# Mutating a nanobody against a Kribbella endonuclease

The nanobody covers a patch of β-strands and neighbouring loops on a DNA/RNA non-specific endonuclease from Kribbella. This surface mixes aliphatic side chains with polar groups and several arginines.

Target sequence: MPIIELSTEEPDHKELLSRPPPDSTIRVDEQFLYDTDRAGRVVRAKAVLDVLDLKHPRDTRAQRALDDKLPGDHAGHIFARIFRGPIGKMNLTPMVGNSVNLSAYKKAENAWRAALEAGSEVEVQIDLVYRSDKNRPDLIAVRYSIDSVVTQLTIRNARQGRRGNTDAGS

Starting nanobody: QVQLVESGGGLVQAGGSLRLSCAASRSLYLLLEIGWYRQAPGKQRELVADITVDGNTEYADSVKGRFTIARDNAKNTAYLQMNSLKPEDTAVYYCNAISTDKEVKELWGQGTQVTVSS

Co-folded model of the target and the binder:
């Protein structure tokens, strides 16, 4: 599968970052990799984080335009602005605001920031699991490595107390 | 391709215990979640319990305090300890997992019958 190479310093990158092709791997700025499914949704994102940039810009327009958010969701960054995560919808996913974006996912980001402040690199892999046809993941899997120590967690992207029965097959 | 093989079902009297096992053909670290659903005749399949790769558990309200889910990464096996069984727990129990082996995929075991007699 060919890798699509993008540079955010070139003016034509924004369209692809907002509407990535299906069944593709996209590498942004030689650092951020995104795999898409047949519907063009991001299913895996990978990066080696090595720089903190507290002044990296936000993309408020893409956050407002992100499809399939539920009430109380944030347009959460896969790779946050402070890690130089690319702008555009490809780097955004609906997250439960309080329990995911500001809590479970934020705790991982705080560990990444602390590692970078200490002079370590952070290898990160994010998997987004979709149980519907919407662009809203049901699970967010976070795997990262700092100084050869691996941390893995699975974040349930559902409102508290909602997961019970499945309607699959009866 | 990760495969799931269930064991441990059977017939037990009310108040008794059973331990279900779900052995994975590959490392459990490839599984974001592993757990059990159950389906009784004429009812919808429902989540019983699951456990994430980092150890966070979730239980159906009807089994809290009686069932315990655990994972043994060295044996690539998850366990469901079912205590204080009731006739209402009678169902086919299915192991379920979300694999990240090449791609993200939901996996199901073949099912094992649990029958609780009064």

Numbering runs sequentially along each chain, not by an antibody scheme. At the outset, the binder's CDR1 and CDR2 meet the target strand running from Q152 to R156, while CDR3 lies over target D127 and V129. Every structure and outcome here is a computational prediction, with nothing measured at the bench. Each step mutates the baseline, the best design so far.

## Step 1: Y29F

Binder Y29, in CDR1, only grazes target Q152, and phenylalanine removes its hydroxyl. Predicted binding is far weaker, so the starting design remains the baseline. The variant cannot be placed reliably on the target, and so faint an original contact does not explain the loss.

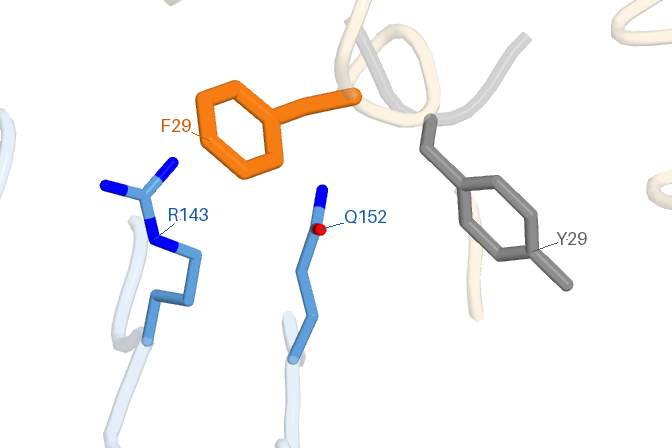
Binder Y29F beside target R143 and Q152, with the old side chain gray, the new one orange and target residues blue. Each close-up shows one of several predicted models, with close polar atoms joined by dashes; the discussion ignores those that don't recur across predictions.

## Step 2: E33K, D54T, T57V, T100D

Binder E33 forms salt bridges with target R131 and R156 and rests on L139. Binder D54 lies against target L153 and hydrogen-bonds to the T154 backbone, while binder T57 and T100 are peripheral. The set is dropped, with much weaker predicted binding. No dependable pose emerges. A lysine facing arginines is a plausible cause, though it is not isolated.

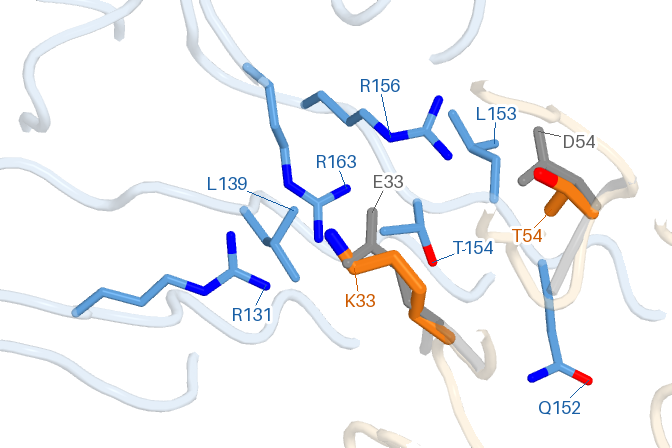
E33K and D54T overlaid on the earlier pose, near target R131, L139, T154 and R156.

## Step 3: L32Q, D54S, E58K, V104L

Binder L32 sits on target A141, binder D54 engages target L153 and T154, binder E58 pairs with target R156, and binder V104 covers target D127 and V129. Predicted binding is essentially unchanged, and the baseline stays. In a shifted pose, binder Q32 adds hydrogen bonds to target Q152 and T154, while binder S54 and K58 hardly reach the surface. Gains may be offsetting losses.

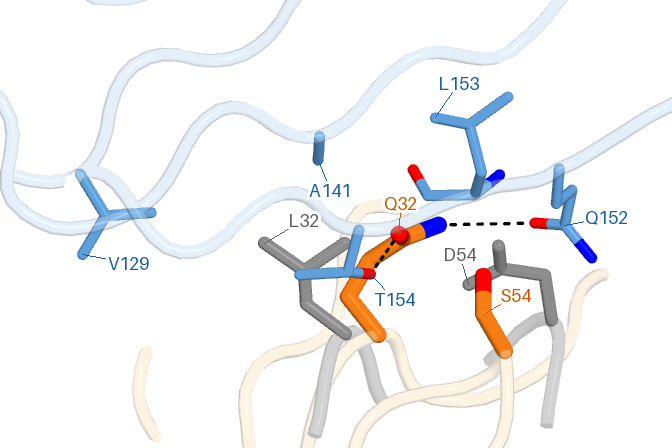
L32Q and D54S with target A141, Q152, L153 and T154.

## Step 4: I51F, V53L, D54P, T100S

In CDR2, V53 rests against target Q152 and L153, next to the bond from binder D54 to target T154. Binder I51 and T100 merely skim the target. This combination weakens predicted binding and is not kept. The pose moves, and binder L53 gains a main-chain bond with target T154 but leaves target L153. Proline cannot replace the aspartate's hydrogen bond, so a poorer fit along this strand may contribute.

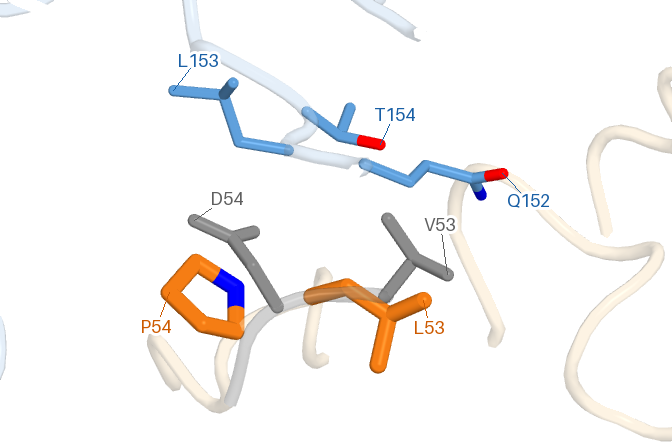
V53L and D54P beside target Q152, L153 and T154.

## Step 5: L32T, T52N, D54E, V104K

Binder L32, T52 and D54 all contact target T154, and binder V104 lies on target D127 and V129. Binding is predicted to be far weaker, leaving the baseline in place. There is no trustworthy complex to inspect, but replacing nonpolar packing surface with polar groups across the CDRs could be costly.

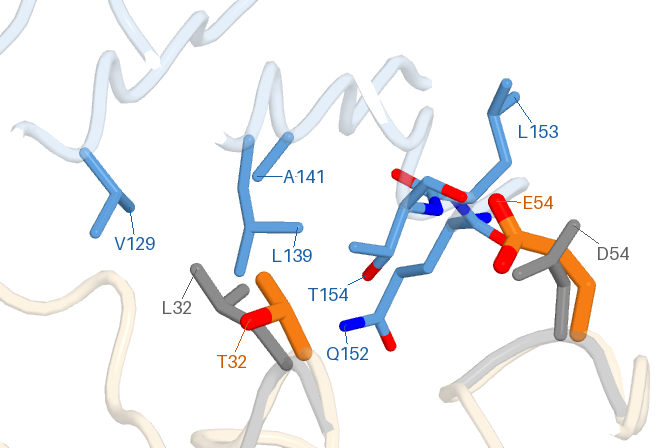
D54E and L32T overlaid on the earlier pose, near target A141, L153 and T154.

## Step 6: V104I

V104, in CDR3, contacts target D127 and V129, and isoleucine extends it by one carbon. Predicted binding is stronger, and V104I enters the baseline. The new side chain keeps those contacts and also reaches target V43, although framework Y37 leaves target T166. It probably fills a little more hydrophobic space while retaining valine's β-branched shape.

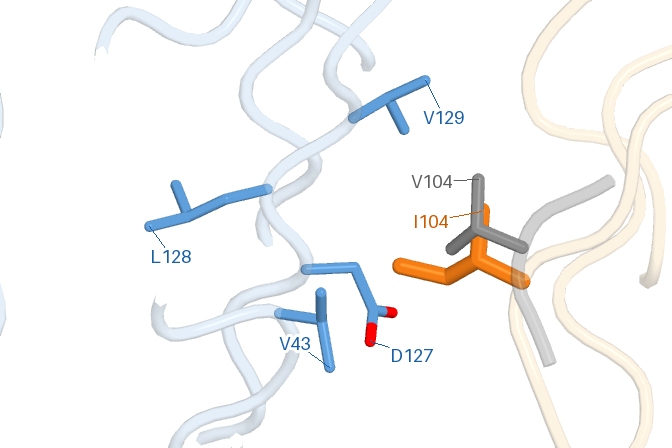
V104I with target V43, D127, L128 and V129.

## Step 7: V53F, N56Q, I98D, I104V

Binder V53 touches target Q152 and L153, and the backbone of binder N56 bonds to target R156. In CDR3, I98 and I104 share target V129. Much weaker predicted binding rules the set out, and the pose becomes uncertain. Besides undoing the previous gain, it puts a carboxylate where isoleucine met a valine, which is probably unfavorable.

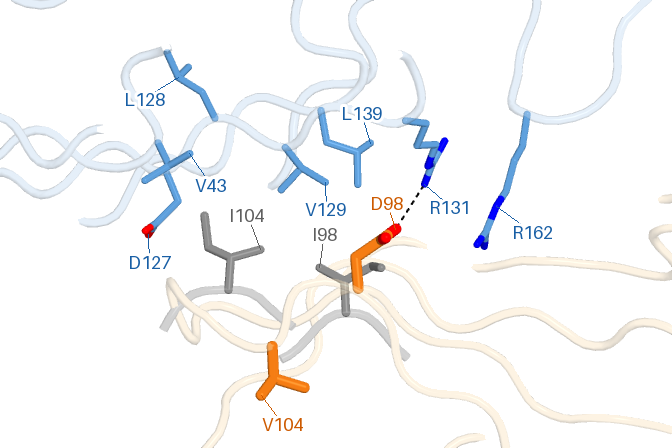
I98D and I104V near target V43, D127, V129 and R131.

## Step 8: T52L

T52, in CDR2, lies against target T154, and leucine is larger and lacks its hydroxyl. The result is far weaker predicted binding, so the baseline keeps threonine. Binder L52 touches target R156 as well as T154, but binder D54 loses its bond to the target T154 backbone. In this sequence context, the extra bulk may unsettle the neighbouring loop.

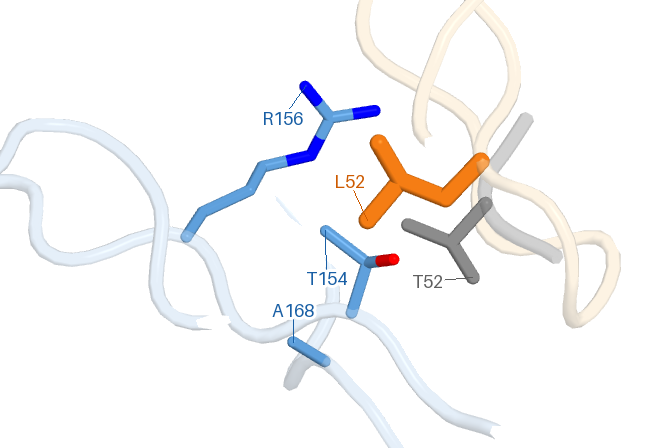
T52L with target T154, R156 and A168.

## Step 9: Y29Q, L32Y, I51M, N56D

In the current baseline, the backbones of binder Y29, L32 and N56 bond to target Q152, T154 and R156 respectively, while binder I51 is marginal. Predicted binding comes out weaker, and nothing is carried forward. Binder Y32 gains a hydrogen bond to target D127, and binder D56 a salt bridge to target R156. However, the bond to target Q152 disappears and binder I104 leaves target V43, losses that may outweigh the additions.

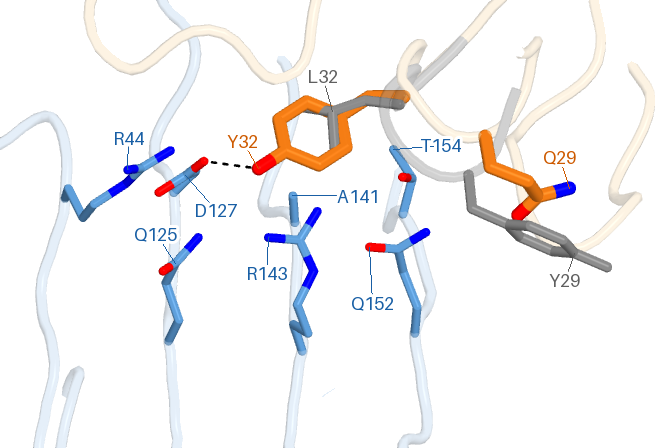
L32Y and Y29Q near target D127, A141, Q152 and T154.

## Step 10: L28I

Binder L28, in CDR1, has no persistent contact with the target. Swapping it for its isomer leaves predicted binding about the same, and the baseline holds. Isoleucine makes no lasting contact either, which likely explains the indifference.

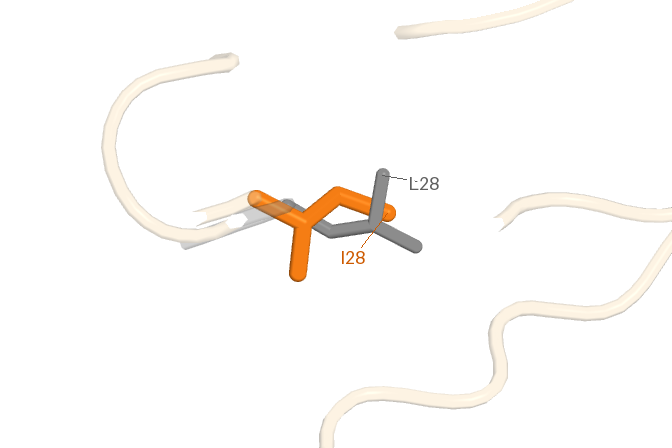
L28I, with no target residue close enough to draw.

## Step 11: L32K, D50E, T52V, V53I

Binder D50 forms a salt bridge with target R156, binder L32 covers target A141, and binder T52 and V53 line target Q152 to T154. With these mutations, predicted binding is much weaker, and they are discarded. No convincing pose remains. Added positive charge near arginines or a reshaped CDR2 could be responsible, but the effects cannot be separated.

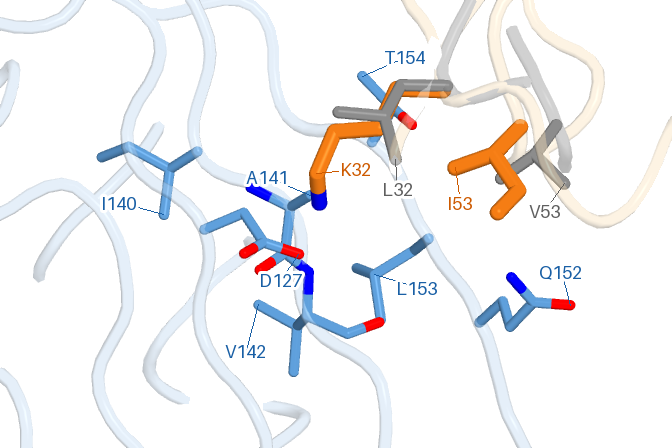
L32K and V53I overlaid on the earlier pose, near target A141, Q152, L153 and T154.

## Step 12: Y29F

This mutation now comes in the I104 background, where binder Y29 bonds through its backbone to target Q152. Predicted binding is weaker, so tyrosine stays. Phenylalanine preserves that bond and also leans on target Q152, so the contacts offer no explanation.

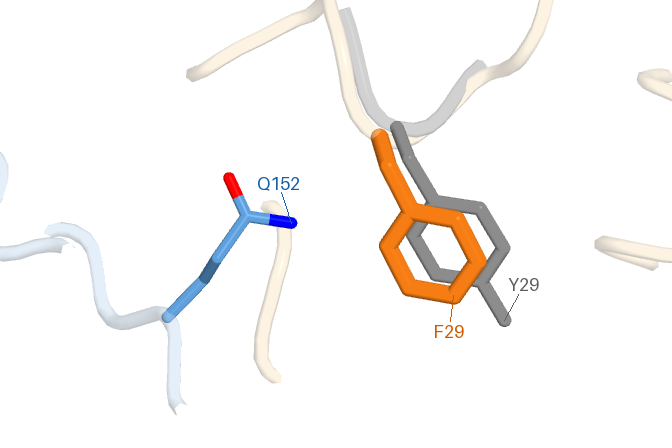
Y29F beside target Q152.

## Step 13: Y29S, E33G, I51G, D54H

Binder E33 pairs with target R131 and R156, binder Y29 and D54 bond to target Q152 and T154 respectively, and binder I51 just brushes target R156. The prediction is for far weaker binding, and the baseline is unaltered. The variant finds no reliable placement. The glycines remove a charge partner for the arginines and may loosen the nanobody itself.

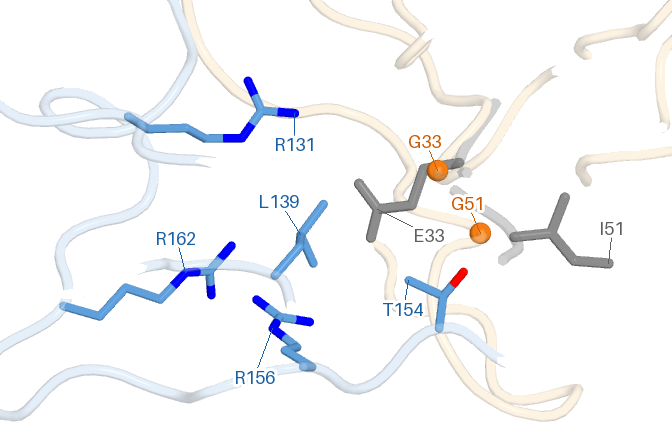
E33G and I51G near target R131, L139 and R156.

## Step 14: V53L

Binder V53 fits against target Q152 and L153, and leucine moves its branch point outward. This small change makes predicted binding much weaker and is not retained. Leucine keeps only target Q152, and binder Y29 and L32 lose their backbone bonds to the target strand. A mismatch in CDR2 thus seems to spread into CDR1.

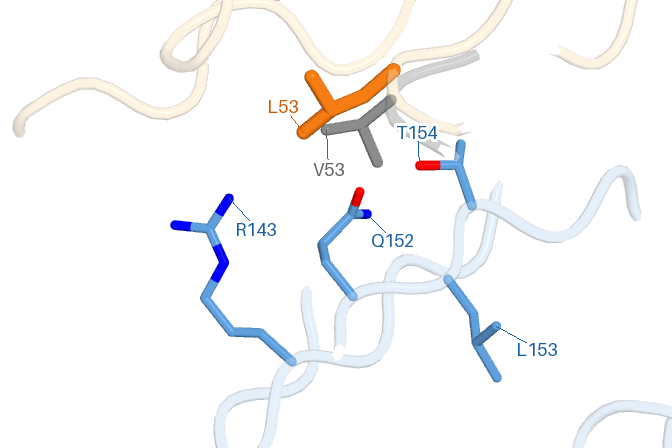
V53L with target R143, Q152, L153 and T154.

## Step 15: D54Y

Binder D54 contacts target L153 and hydrogen-bonds to the main chain of target T154. With tyrosine there, predicted binding is far weaker, and aspartate stays. The pose is too uncertain to read. Serine gave up the same bond in step 3 without a net penalty, albeit alongside other mutations, so the ring's bulk is the likelier problem.

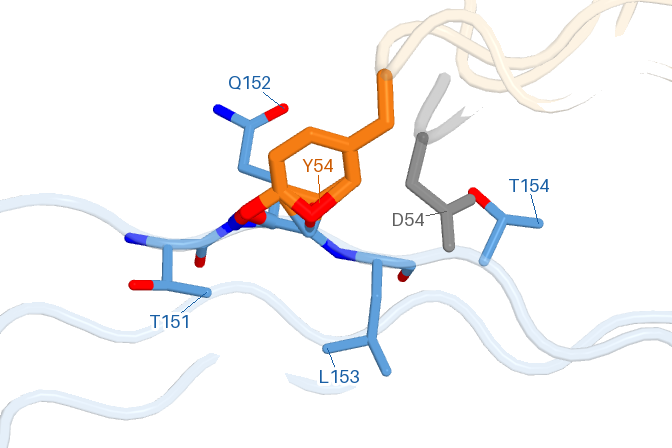
D54Y near target T151, Q152, L153 and T154.

## Step 16: D50W, T52H, I98M, I104M

Binder D50 pairs with target R156, binder T52 meets target T154, and binder I98 and I104 both touch target V129. Predicted binding becomes much weaker, and the set is rejected. No credible complex forms. Losing the acid while crowding CDR2 with rings is a reasonable suspect, though the methionines may contribute.

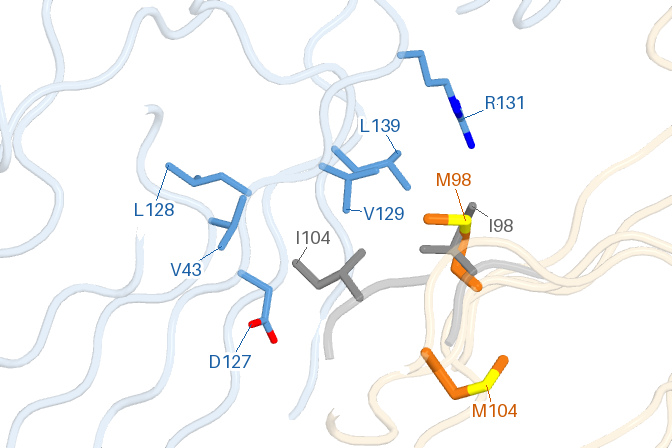
I104M and I98M overlaid on the earlier pose, near target V43, D127 and V129.

## Step 17: Y29F, L32P, T52L, D54Q

Binder Y29 bonds to target Q152, while binder L32, T52 and D54 gather around target T154. Together these mutations give stronger predicted binding, and all join the baseline.

The pose shifts. Binder F29 now lies on target R143, and the backbone of binder L30 bonds to target Q152. Binder P32, L52 and Q54 all press against target T154, with the glutamine preserving the hydrogen bond to its backbone. In exchange, binder E33 and N56 lose their bonds to target R156, and binder I104 leaves target V129.

Y29F and T52L each weakened predicted binding alone, so context matters. Proline may stiffen CDR1, and the longer glutamine may keep a bond that aspartate lost beside leucine, but no single mutation can be credited.

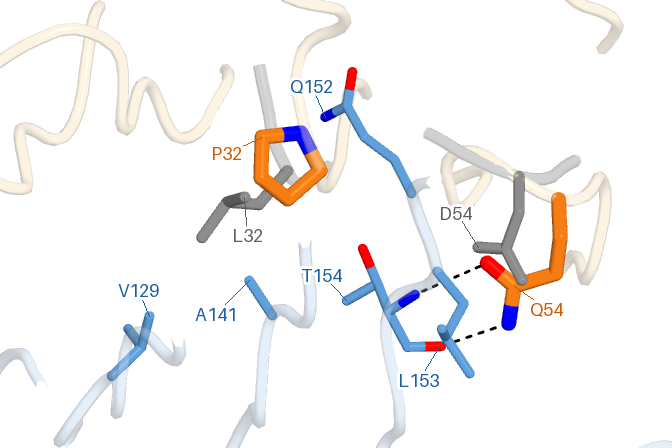
L32P and D54Q with target A141, Q152, L153 and T154.

## The resulting design and what the target wants

The best design carries Y29F, L32P, T52L, D54Q and V104I. Its predicted binding is far stronger than that of the starting nanobody, and its interface is modelled with confidence.

Final sequence: QVQLVESGGGLVQAGGSLRLSCAASRSLFLLPEIGWYRQAPGKQRELVADILVQGNTEYADSVKGRFTIARDNAKNTAYLQMNSLKPEDTAVYYCNAISTDKEIKELWGQGTQVTVSS

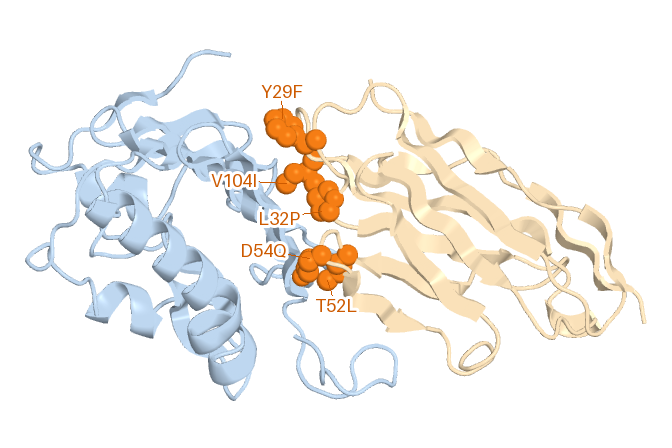
The whole final complex, with the target pale blue, the binder pale orange and side chains that differ from the start as orange spheres.

The predictions favor a binder that follows the target strand from Q152 to T154 closely, combining backbone hydrogen bonds with snug packing. On the binder, that means a compact valine at 53 and a slender hydrogen-bonding side chain at 54, best realized as Q54 together with F29, P32 and L52.

They also favor acids facing the target's arginines: binder E33 at target R131, and binder D50 at target R156, although neither was mutated alone. Binder E58 pairs with target R156 and R162 but appears more negotiable. In CDR3, branched hydrophobic side chains suit the surface, with binder I98 on target V129 and binder I104 reaching target V43, the only gain traced to a single mutation.

The binder changes to avoid are leucine at 53, a bulky ring at 54, and F29 or L52 introduced alone. Removing the acids at 33 and 50 or putting charge at 98 and 104 also looks unfavorable, though that evidence comes only from combinations. Extra contacts do not by themselves strengthen predicted binding, and CDR1 and CDR2 are best judged together because they hold the same target strand.